# Fitting a minibinder to a Shewanella zinc finger protein

The target is a DksA/TraR C4-type zinc finger domain-containing protein from Shewanella: MHNTQDKQQKLQQLELILRYELMRLIRDSLNATEIAQISMQTPLGQIIDYLPQVKLADTDIFTKLMKLDAAYCQLELGLYGLCSDCEMDIEPPRLIADPTEQRCTDCEQKFRREHRHELRLNH

The starting design is a 94-residue minibinder: PTIRDILINLAKKIGFILKFFGIDFTQKDVEKVIFKYVGDETDPDIIEKNLAKARESIAEIVRELNPGNPKGNEKIIRRIGYLIFRASQQIKAL

The two are predicted to dock like this:
Amino acid sequence: MHNTQDKQQKLQQLELILRYELMRLIRDSLNATEIAQISMQTPLGQIIDYLPQVKLADTDIFTKLMKLDAAYCQLELGLYGLCSDCEMDIEPPRLIADPTEQRCTDCEQKFRREHRHELRLNH
Amino acid sequence: PTIRDILINLAKKIGFILKFFGIDFTQKDVEKVIFKYVGDETDPDIIEKNLAKARESIAEIVRELNPGNPKGNEKIIRRIGYLIFRASQQIKAL
Repeated sequence: MHNTQDKQQKLQQLELILRYELMRLIRDSLNATEIAQISMQTPLGQIIDYLPQVKLADTDIFTKLMKLDAAYCQLELGLYGLCSDCEMDIEPPRLIADPTEQRCTDCEQKFRREHRHELRLNH
Repeated sequence: PTIRDILINLAKKIGFILKFFGIDFTQKDVEKVIFKYVGDETDPDIIEKNLAKARESIAEIVRELNPGNPKGNEKIIRRIGYLIFRASQQIKAL
């Protein structure tokens, strides 16, 4: 298990990648006034509040940013690595592959089985 | 799972978080708030809007019951918001 500083660094690296992906999306999707409301320095919470106002909540990037924010909150609350659905530990290989992972393998498979249509549309 | 099943499971997850942080607001209390706003509604978009209202009601309760930790409360509230977001997506997938 990585210490808190290592987990923080991994989340920050992913945050940078996601922020660049976001900036590309808004350049292609929003007008100049709307783009001006977001920069690389805008706090994540403000971004998450803003994207639904400009109808970008249905995007892959919004879901990824929501998972990132949830992971930061979990880390600060001492809940990082717990499955949201069953409260057991998320397998370390899953967290290595995606540090914002919210479900263990069993719960992810259950979720995919129960929501096959939604996953195809929102994945 | 039915809409009711999803909402009860949401209340269970929220109740667990609140219990973990020593906030005296049980799963049954959370259910009462959720069903106050959602009722017997079946339209997923209306349910999503009503769950947003339930979120704000729960947020006020967390702040009132745990006034000594305002920064911690806001993180708890944001985590609850994520759980509500996932429940809303699950309901839309039905």

The target site combines nonpolar patches (Phe62 and Met66, Leu77 and Leu79) with charged loop residues (Asp85, Glu87 and Arg103). The binder lays helix 4 across this surface, while helix 1 meets the stretch from target Leu77 to Glu87.

Nothing here is measured: every structure and outcome is a prediction. Each candidate is built on the current lead, the best design so far, and compared with it.

## Along helix 4

Is p.Arg79Ala + p.Gln90Val bad news for binding? Binder Arg79 rests against target Gln74 and hydrogen-bonds to Gln102, while binder Gln90 hydrogen-bonds to target His115. Yes, the prediction is worse, with no reliable bound arrangement. The smaller side chains cannot form those hydrogen bonds, but either substitution could be responsible.

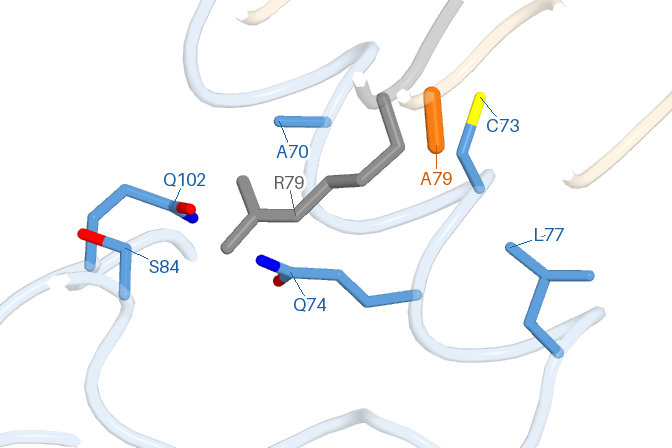
The p.Arg79Ala site, with the old side chain in gray, the new one in orange and target residues, including Gln74 and Gln102, in blue. These views use one predicted model apiece and draw its polar contacts as dashes; the text follows the consensus of the predictions, so the two can differ.

What is the binding outcome of p.Tyr82Phe? Binder Tyr82 lies against target Met66, Lys67, Ala70 and Gln102. A predicted reduction: the binder can no longer be placed with confidence. Only a hydroxyl is removed, and the contacts do not explain why it matters.

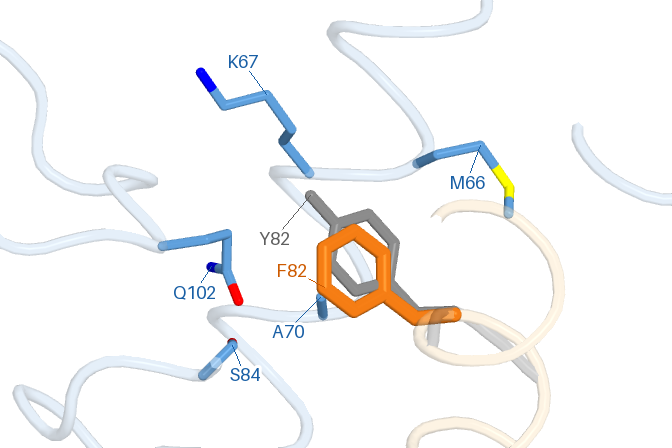
The p.Tyr82Phe variant laid onto the earlier pose, beside target Met66, Lys67, Ala70 and Gln102.

How does p.Ile76Trp + p.Gln90Thr change affinity? Binder Ile76 touches target Leu77, and binder Gln90 bonds to target His115. It probably lowers it, as modelled, and no convincing complex emerges. Tryptophan may be too bulky here, though the shorter threonine could also contribute.

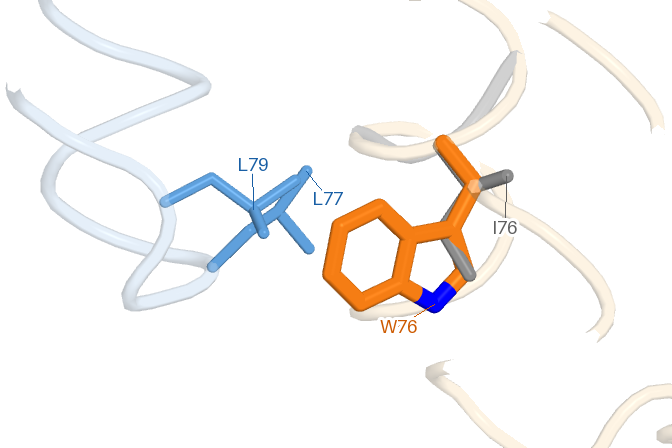
The p.Ile76Trp variant laid onto the earlier pose, near target Leu77 and Leu79.

Does p.Arg86Asp make the binder stickier? Binder Arg86 hydrogen-bonds to target Ser84 and forms a salt bridge with Asp85, but sits near the target's positive Arg103. Yes, it is predicted to be stickier, and becomes the current lead. Asp86 pairs with Arg103, and binder Gln90 gains contact with target Phe111. Turning repulsion from Arg103 into attraction seems to outweigh two new like-charge encounters: binder Asp86 with target Asp85, and binder Lys13 with target Arg103.

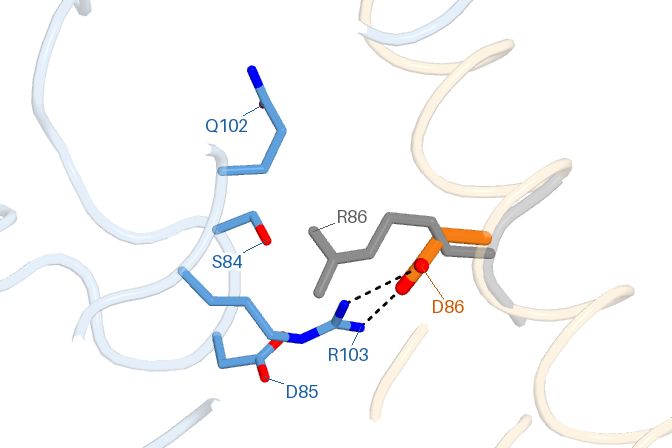
The p.Arg86Asp site among target Ser84, Asp85, Gln102 and Arg103.

## Around the charged loops

Does p.Lys13Gln + p.Ile17Met help or hurt? Binder Lys13 forms a salt bridge with target Asp85 near Arg103, and binder Ile17 grazes target Leu79. Neither, by prediction, so the current lead stays. Gln13 hydrogen-bonds to Asp85 and the backbone of target Ser84, and Met17 settles against Leu79, while binder Gln90 loses its packing against target His115. Gains and losses may cancel.

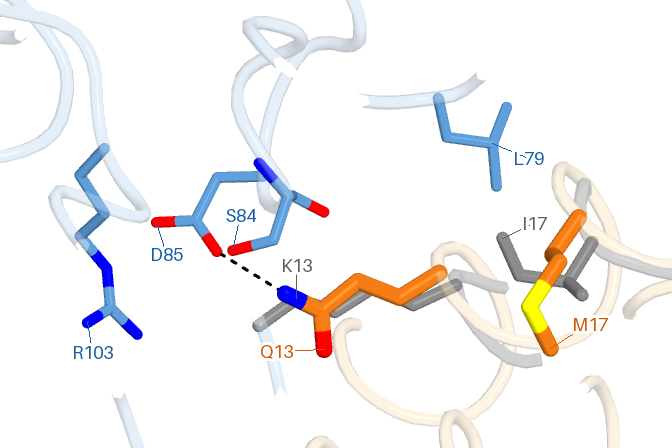
The substitutions p.Lys13Gln + p.Ile17Met beside target Leu79, Ser84, Asp85 and Arg103.

Is p.Asp86Trp + p.Gln90Ala bad news? Binder Asp86 pairs with target Arg103, and binder Gln90 leans on target Phe111 and His115. Yes, computed binding is weaker. Trp86 contacts target Lys67 instead, and Ala90 scarcely reaches His115. Losing the salt bridge, the packing or both could explain the decline.

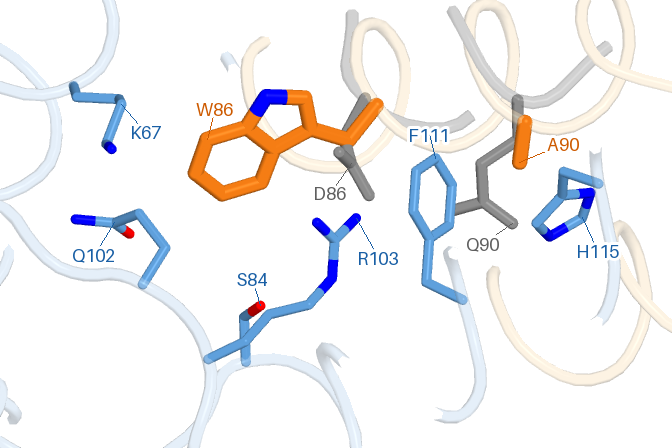
The substitutions p.Asp86Trp + p.Gln90Ala with target Lys67, Arg103, Phe111 and His115.

What happens to binding with p.Arg78Lys + p.Asp86Asn? Binder Arg78 touches target Cys73 and forms a salt bridge with Asp69, while binder Asp86 forms one with target Arg103. A large reduction is predicted, with no dependable placement. Asparagine removes the charge facing Arg103, and lysine keeps its charge but changes reach and shape, so both bridges may suffer.

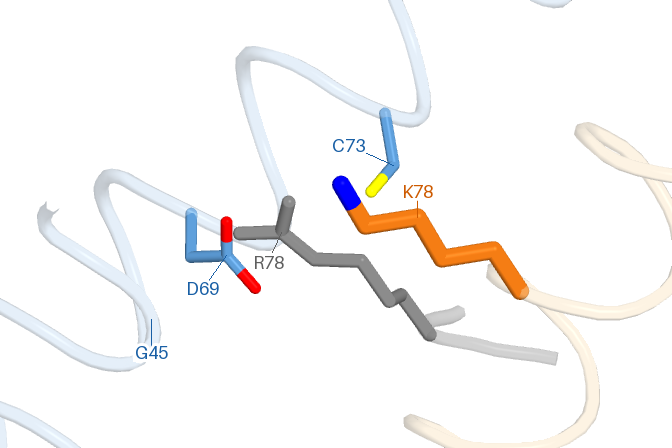
The p.Arg78Lys site near target Gly45, Asp69 and Cys73.

How does p.Phe16Arg + p.Ile17Leu change affinity? Binder Phe16 lies against target Glu87, and binder Ile17 only brushes target Leu79. Predicted affinity rises greatly, making this the current lead. Arg16 forms a salt bridge with Glu87 and hydrogen-bonds to the target backbone at Ser84 and Asp85, while Leu17 remains marginal. Arginine suits an acidic loop and is the likelier cause, although neither substitution is tested alone.

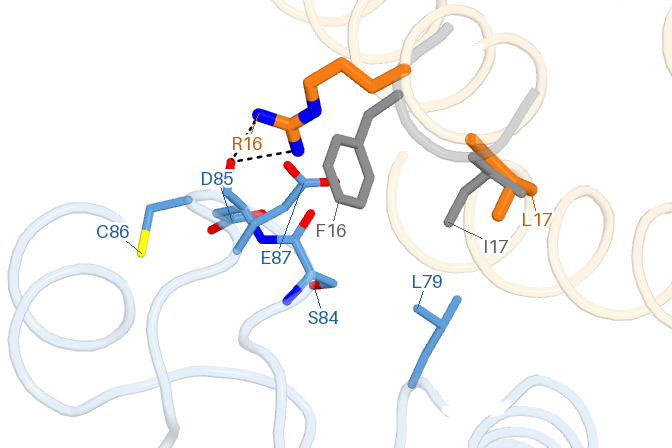
The substitutions p.Phe16Arg + p.Ile17Leu facing target Leu79, Ser84, Asp85 and Glu87.

Does p.Lys13Met + p.Gln90Met make the binder stickier? Binder Lys13 pairs with target Asp85, and binder Gln90 contacts target Phe111 and His115, with a backbone hydrogen bond to the latter. No, it is modelled as about equally sticky and is set aside. Met13 rests on target Ser84 and Asp85, and Met90 retains Phe111. New hydrogen bonds, from binder Asn9 to target Asp85 and binder Arg79 to target Gln74, may offset the lost bridge.

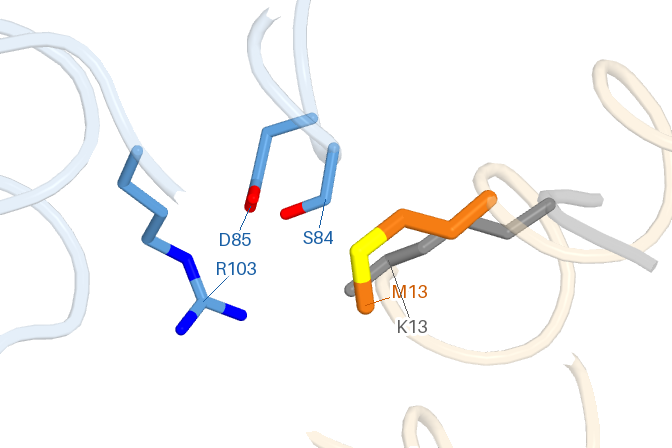
The p.Lys13Met site beside target Ser84, Asp85 and Arg103.

## The flanks of the site

Does p.Glu64Gln + p.Lys75Tyr help or hurt? Binder Glu64, on helix 3, has no lasting target contact, while binder Lys75 lies along target Glu76 and Leu77. Neither, the prediction says, and the pair is not kept. Gln64 remains uninvolved, and Tyr75 adds target Cys73 to the existing contacts, apparently to little effect.

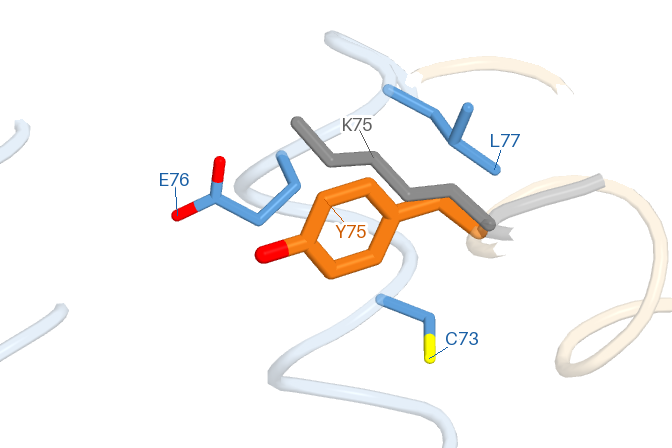
The p.Lys75Tyr site with target Cys73, Glu76 and Leu77.

Is p.Ile76Trp + p.Gln90Leu bad news? Binder Ile76 now just skims target Leu77, and binder Gln90 engages target Phe111 and His115. Yes, predicted binding falls sharply. Trp76 presses against Leu77, while Leu90 keeps Phe111 but loses His115. Both candidates with Trp76 fare poorly, which casts suspicion on its bulk, but both also alter position 90.

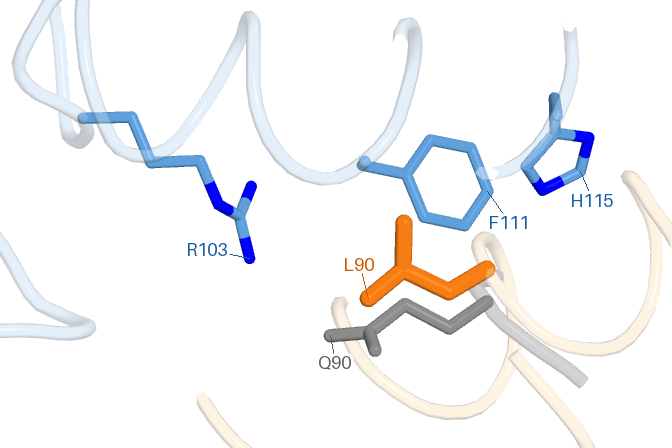
The p.Gln90Leu site near target Arg103, Phe111 and His115.

What is the outcome of p.Arg78Leu + p.Phe85Met? Binder Arg78 pairs with target Asp69, and binder Phe85 sits against target Phe62 and Met66. A large reduction in computed binding, with no trustworthy complex. A charge and an aromatic ring disappear together, so their effects cannot be separated.

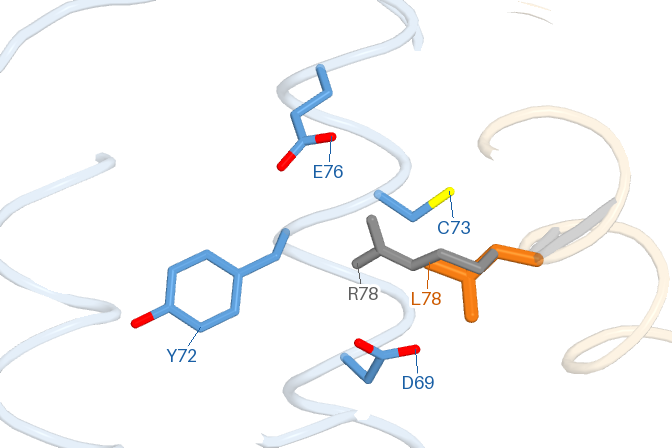
The p.Arg78Leu variant laid onto the earlier pose, with target Asp69, Tyr72, Cys73 and Glu76.

How does p.Pro1Asn change affinity? Pro1, at the binder's tip, touches target Glu114. Expected affinity is about unchanged, and proline stays. Asn1 finds no steady partner, and binder Gln90 no longer nestles against target His115, suggesting that neither contact contributes much.

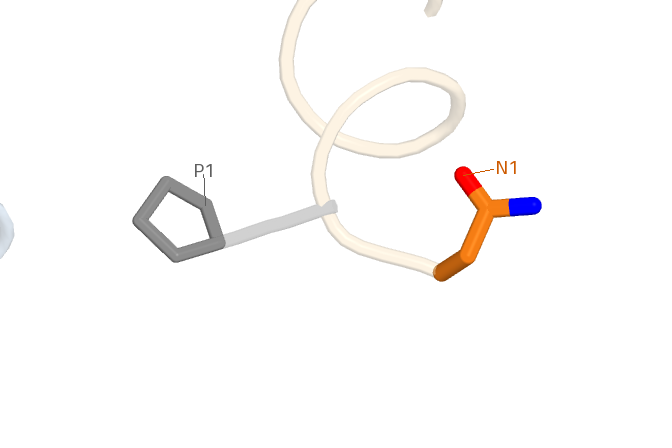
The p.Pro1Asn site, with the old binder laid onto the new pose and no target residue close enough to draw.

## From the middle of the site to the end of helix 4

Does p.Phe20Lys + p.Arg79Phe make the binder stickier? Binder Phe20 touches target Leu79, while binder Arg79 contacts target Gln74 and Leu77 and hydrogen-bonds to Gln102. Yes, it is predicted to be stickier, and becomes the current lead. Lys20 keeps the Leu79 contact and adds a salt bridge to target Glu87. Phe79 fits against target Ala70 and Gln74, and binder Ile76 regains firm contact with target Leu77. Either the extra charge pairing or the ring's fit could drive the gain.

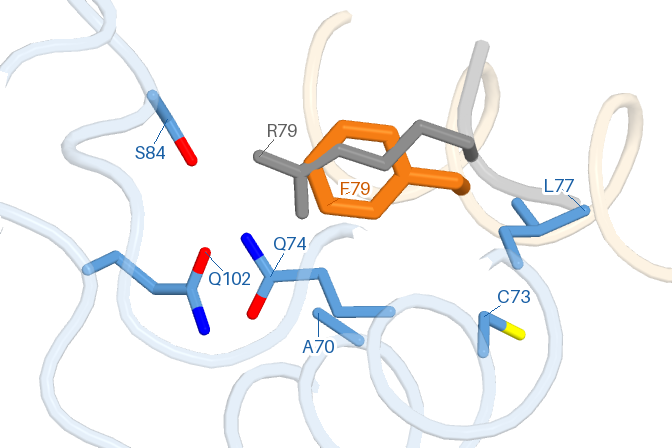
The p.Arg79Phe site among target Ala70, Gln74, Leu77 and Gln102.

Does p.Lys75Arg + p.Phe79Trp help or hurt? Binder Lys75 forms a salt bridge with target Glu76 and touches Leu77, while binder Phe79 meets target Ala70 and Gln74. It hurts predicted binding. Arg75 reproduces lysine's contacts and Trp79 adds target Leu79, so the contacts do not explain the loss. The larger ring may fit less comfortably.

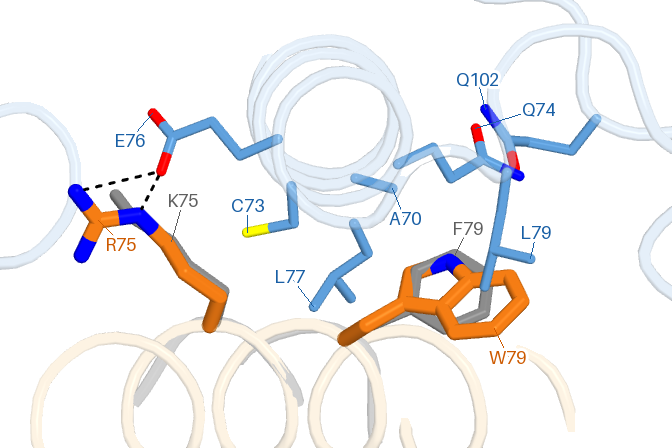
The substitutions p.Lys75Arg + p.Phe79Trp with target Ala70, Gln74, Glu76, Leu77 and Leu79.

Is p.Tyr82Phe bad news on the current lead? Binder Tyr82 still touches target Met66, Lys67, Ala70 and Gln102. No, the prediction is neither good nor bad, and tyrosine stays. Phe82 preserves all those contacts. The same substitution harms the starting design, so a better-anchored interface may be more forgiving.

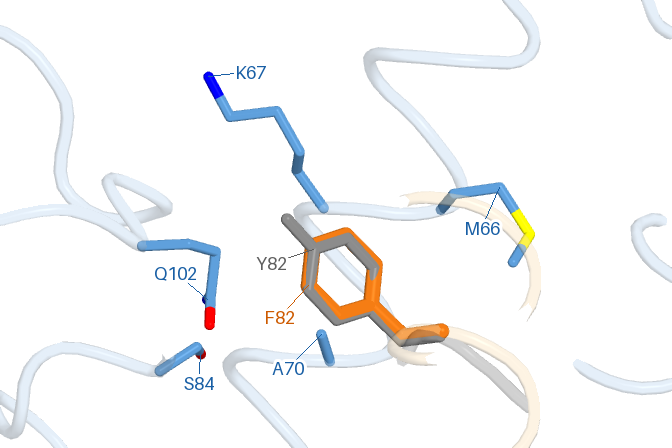
The p.Tyr82Phe site against target Met66, Lys67, Ala70 and Gln102.

What does p.Arg78Tyr do to binding? Binder Arg78 pairs with target Asp69 and touches Cys73. No meaningful shift is predicted, so arginine remains. Tyr78 contacts target Gly45 and hydrogen-bonds to Asp49, while binder Phe79 picks up target Cys73. The Asp69 bridge appears replaceable when other contacts compensate.

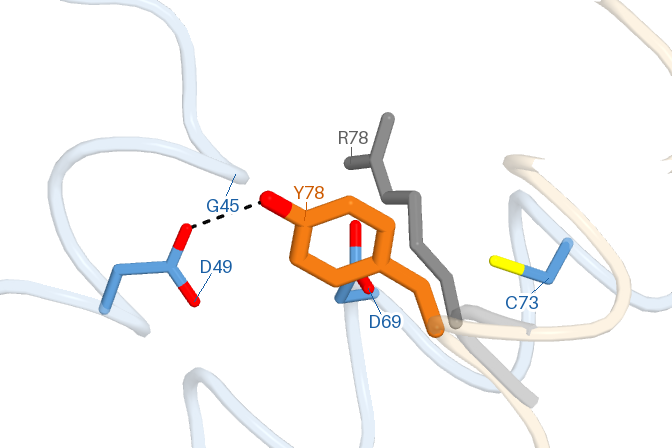
The p.Arg78Tyr site with target Gly45, Asp49, Asp69 and Cys73.

How does p.Gln90Leu + p.Ala93Gln change affinity? Binder Gln90 rests on target Phe111 and His115, and binder Ala93 also meets His115. Modelled affinity stays about the same, and the pair is not adopted. Leu90 holds both contacts, while Gln93 only brushes those residues. This tolerance of leucine points toward Trp76 as the earlier problem, although the surrounding design differs.

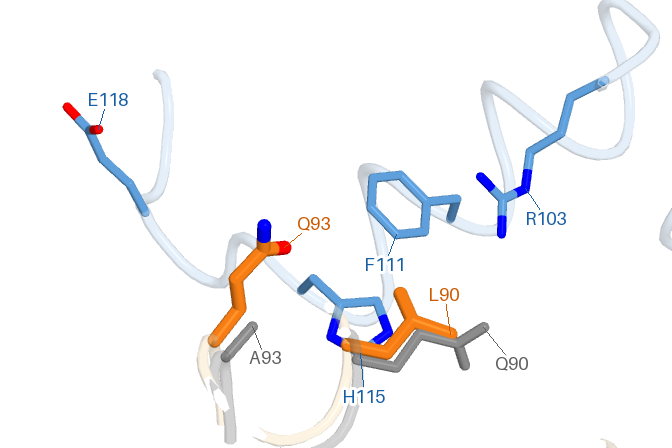
The substitutions p.Gln90Leu + p.Ala93Gln near target Phe111, His115 and Glu118.

## The whole interface

The best design overall carries p.Phe16Arg + p.Ile17Leu + p.Phe20Lys + p.Arg79Phe + p.Arg86Asp. It is predicted to bind far better than the start, with a confidently modelled interface.

Its sequence is: PTIRDILINLAKKIGRLLKKFGIDFTQKDVEKVIFKYVGDETDPDIIEKNLAKARESIAEIVRELNPGNPKGNEKIIRFIGYLIFDASQQIKAL

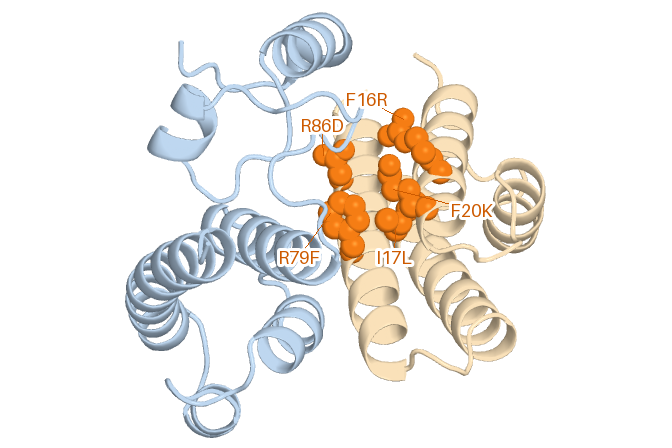
The final complex, with the target in pale blue, the binder in pale orange and side chains that differ from the start as orange spheres.

The predictions favor a binder that matches the target's loop charges. That means aspartate at binder position 86, facing target Arg103, the only gain traced to a single substitution. It also means long, positive side chains at binder positions 16 and 20, facing target Glu87.

Along helix 4, they favor aromatic rings: binder Phe79 against target Ala70 and Gln74, binder Tyr82 against target Met66 and Lys67, and binder Phe85 against target Phe62 and Met66. Binder Phe21, never varied, and Ile76 cover the target's leucine patch. Binder position 78 accepts arginine or tyrosine, each finding an acidic partner, while positions 1, 13, 17, 64, 75, 90 and 93 show some latitude.

The predictions argue against tryptophan at binder positions 76 and 79 and against replacing Asp86 or Phe85, though these warnings rest on paired substitutions. Tyrosine is the safer choice at position 82, where tolerance of phenylalanine depends on the rest of the design.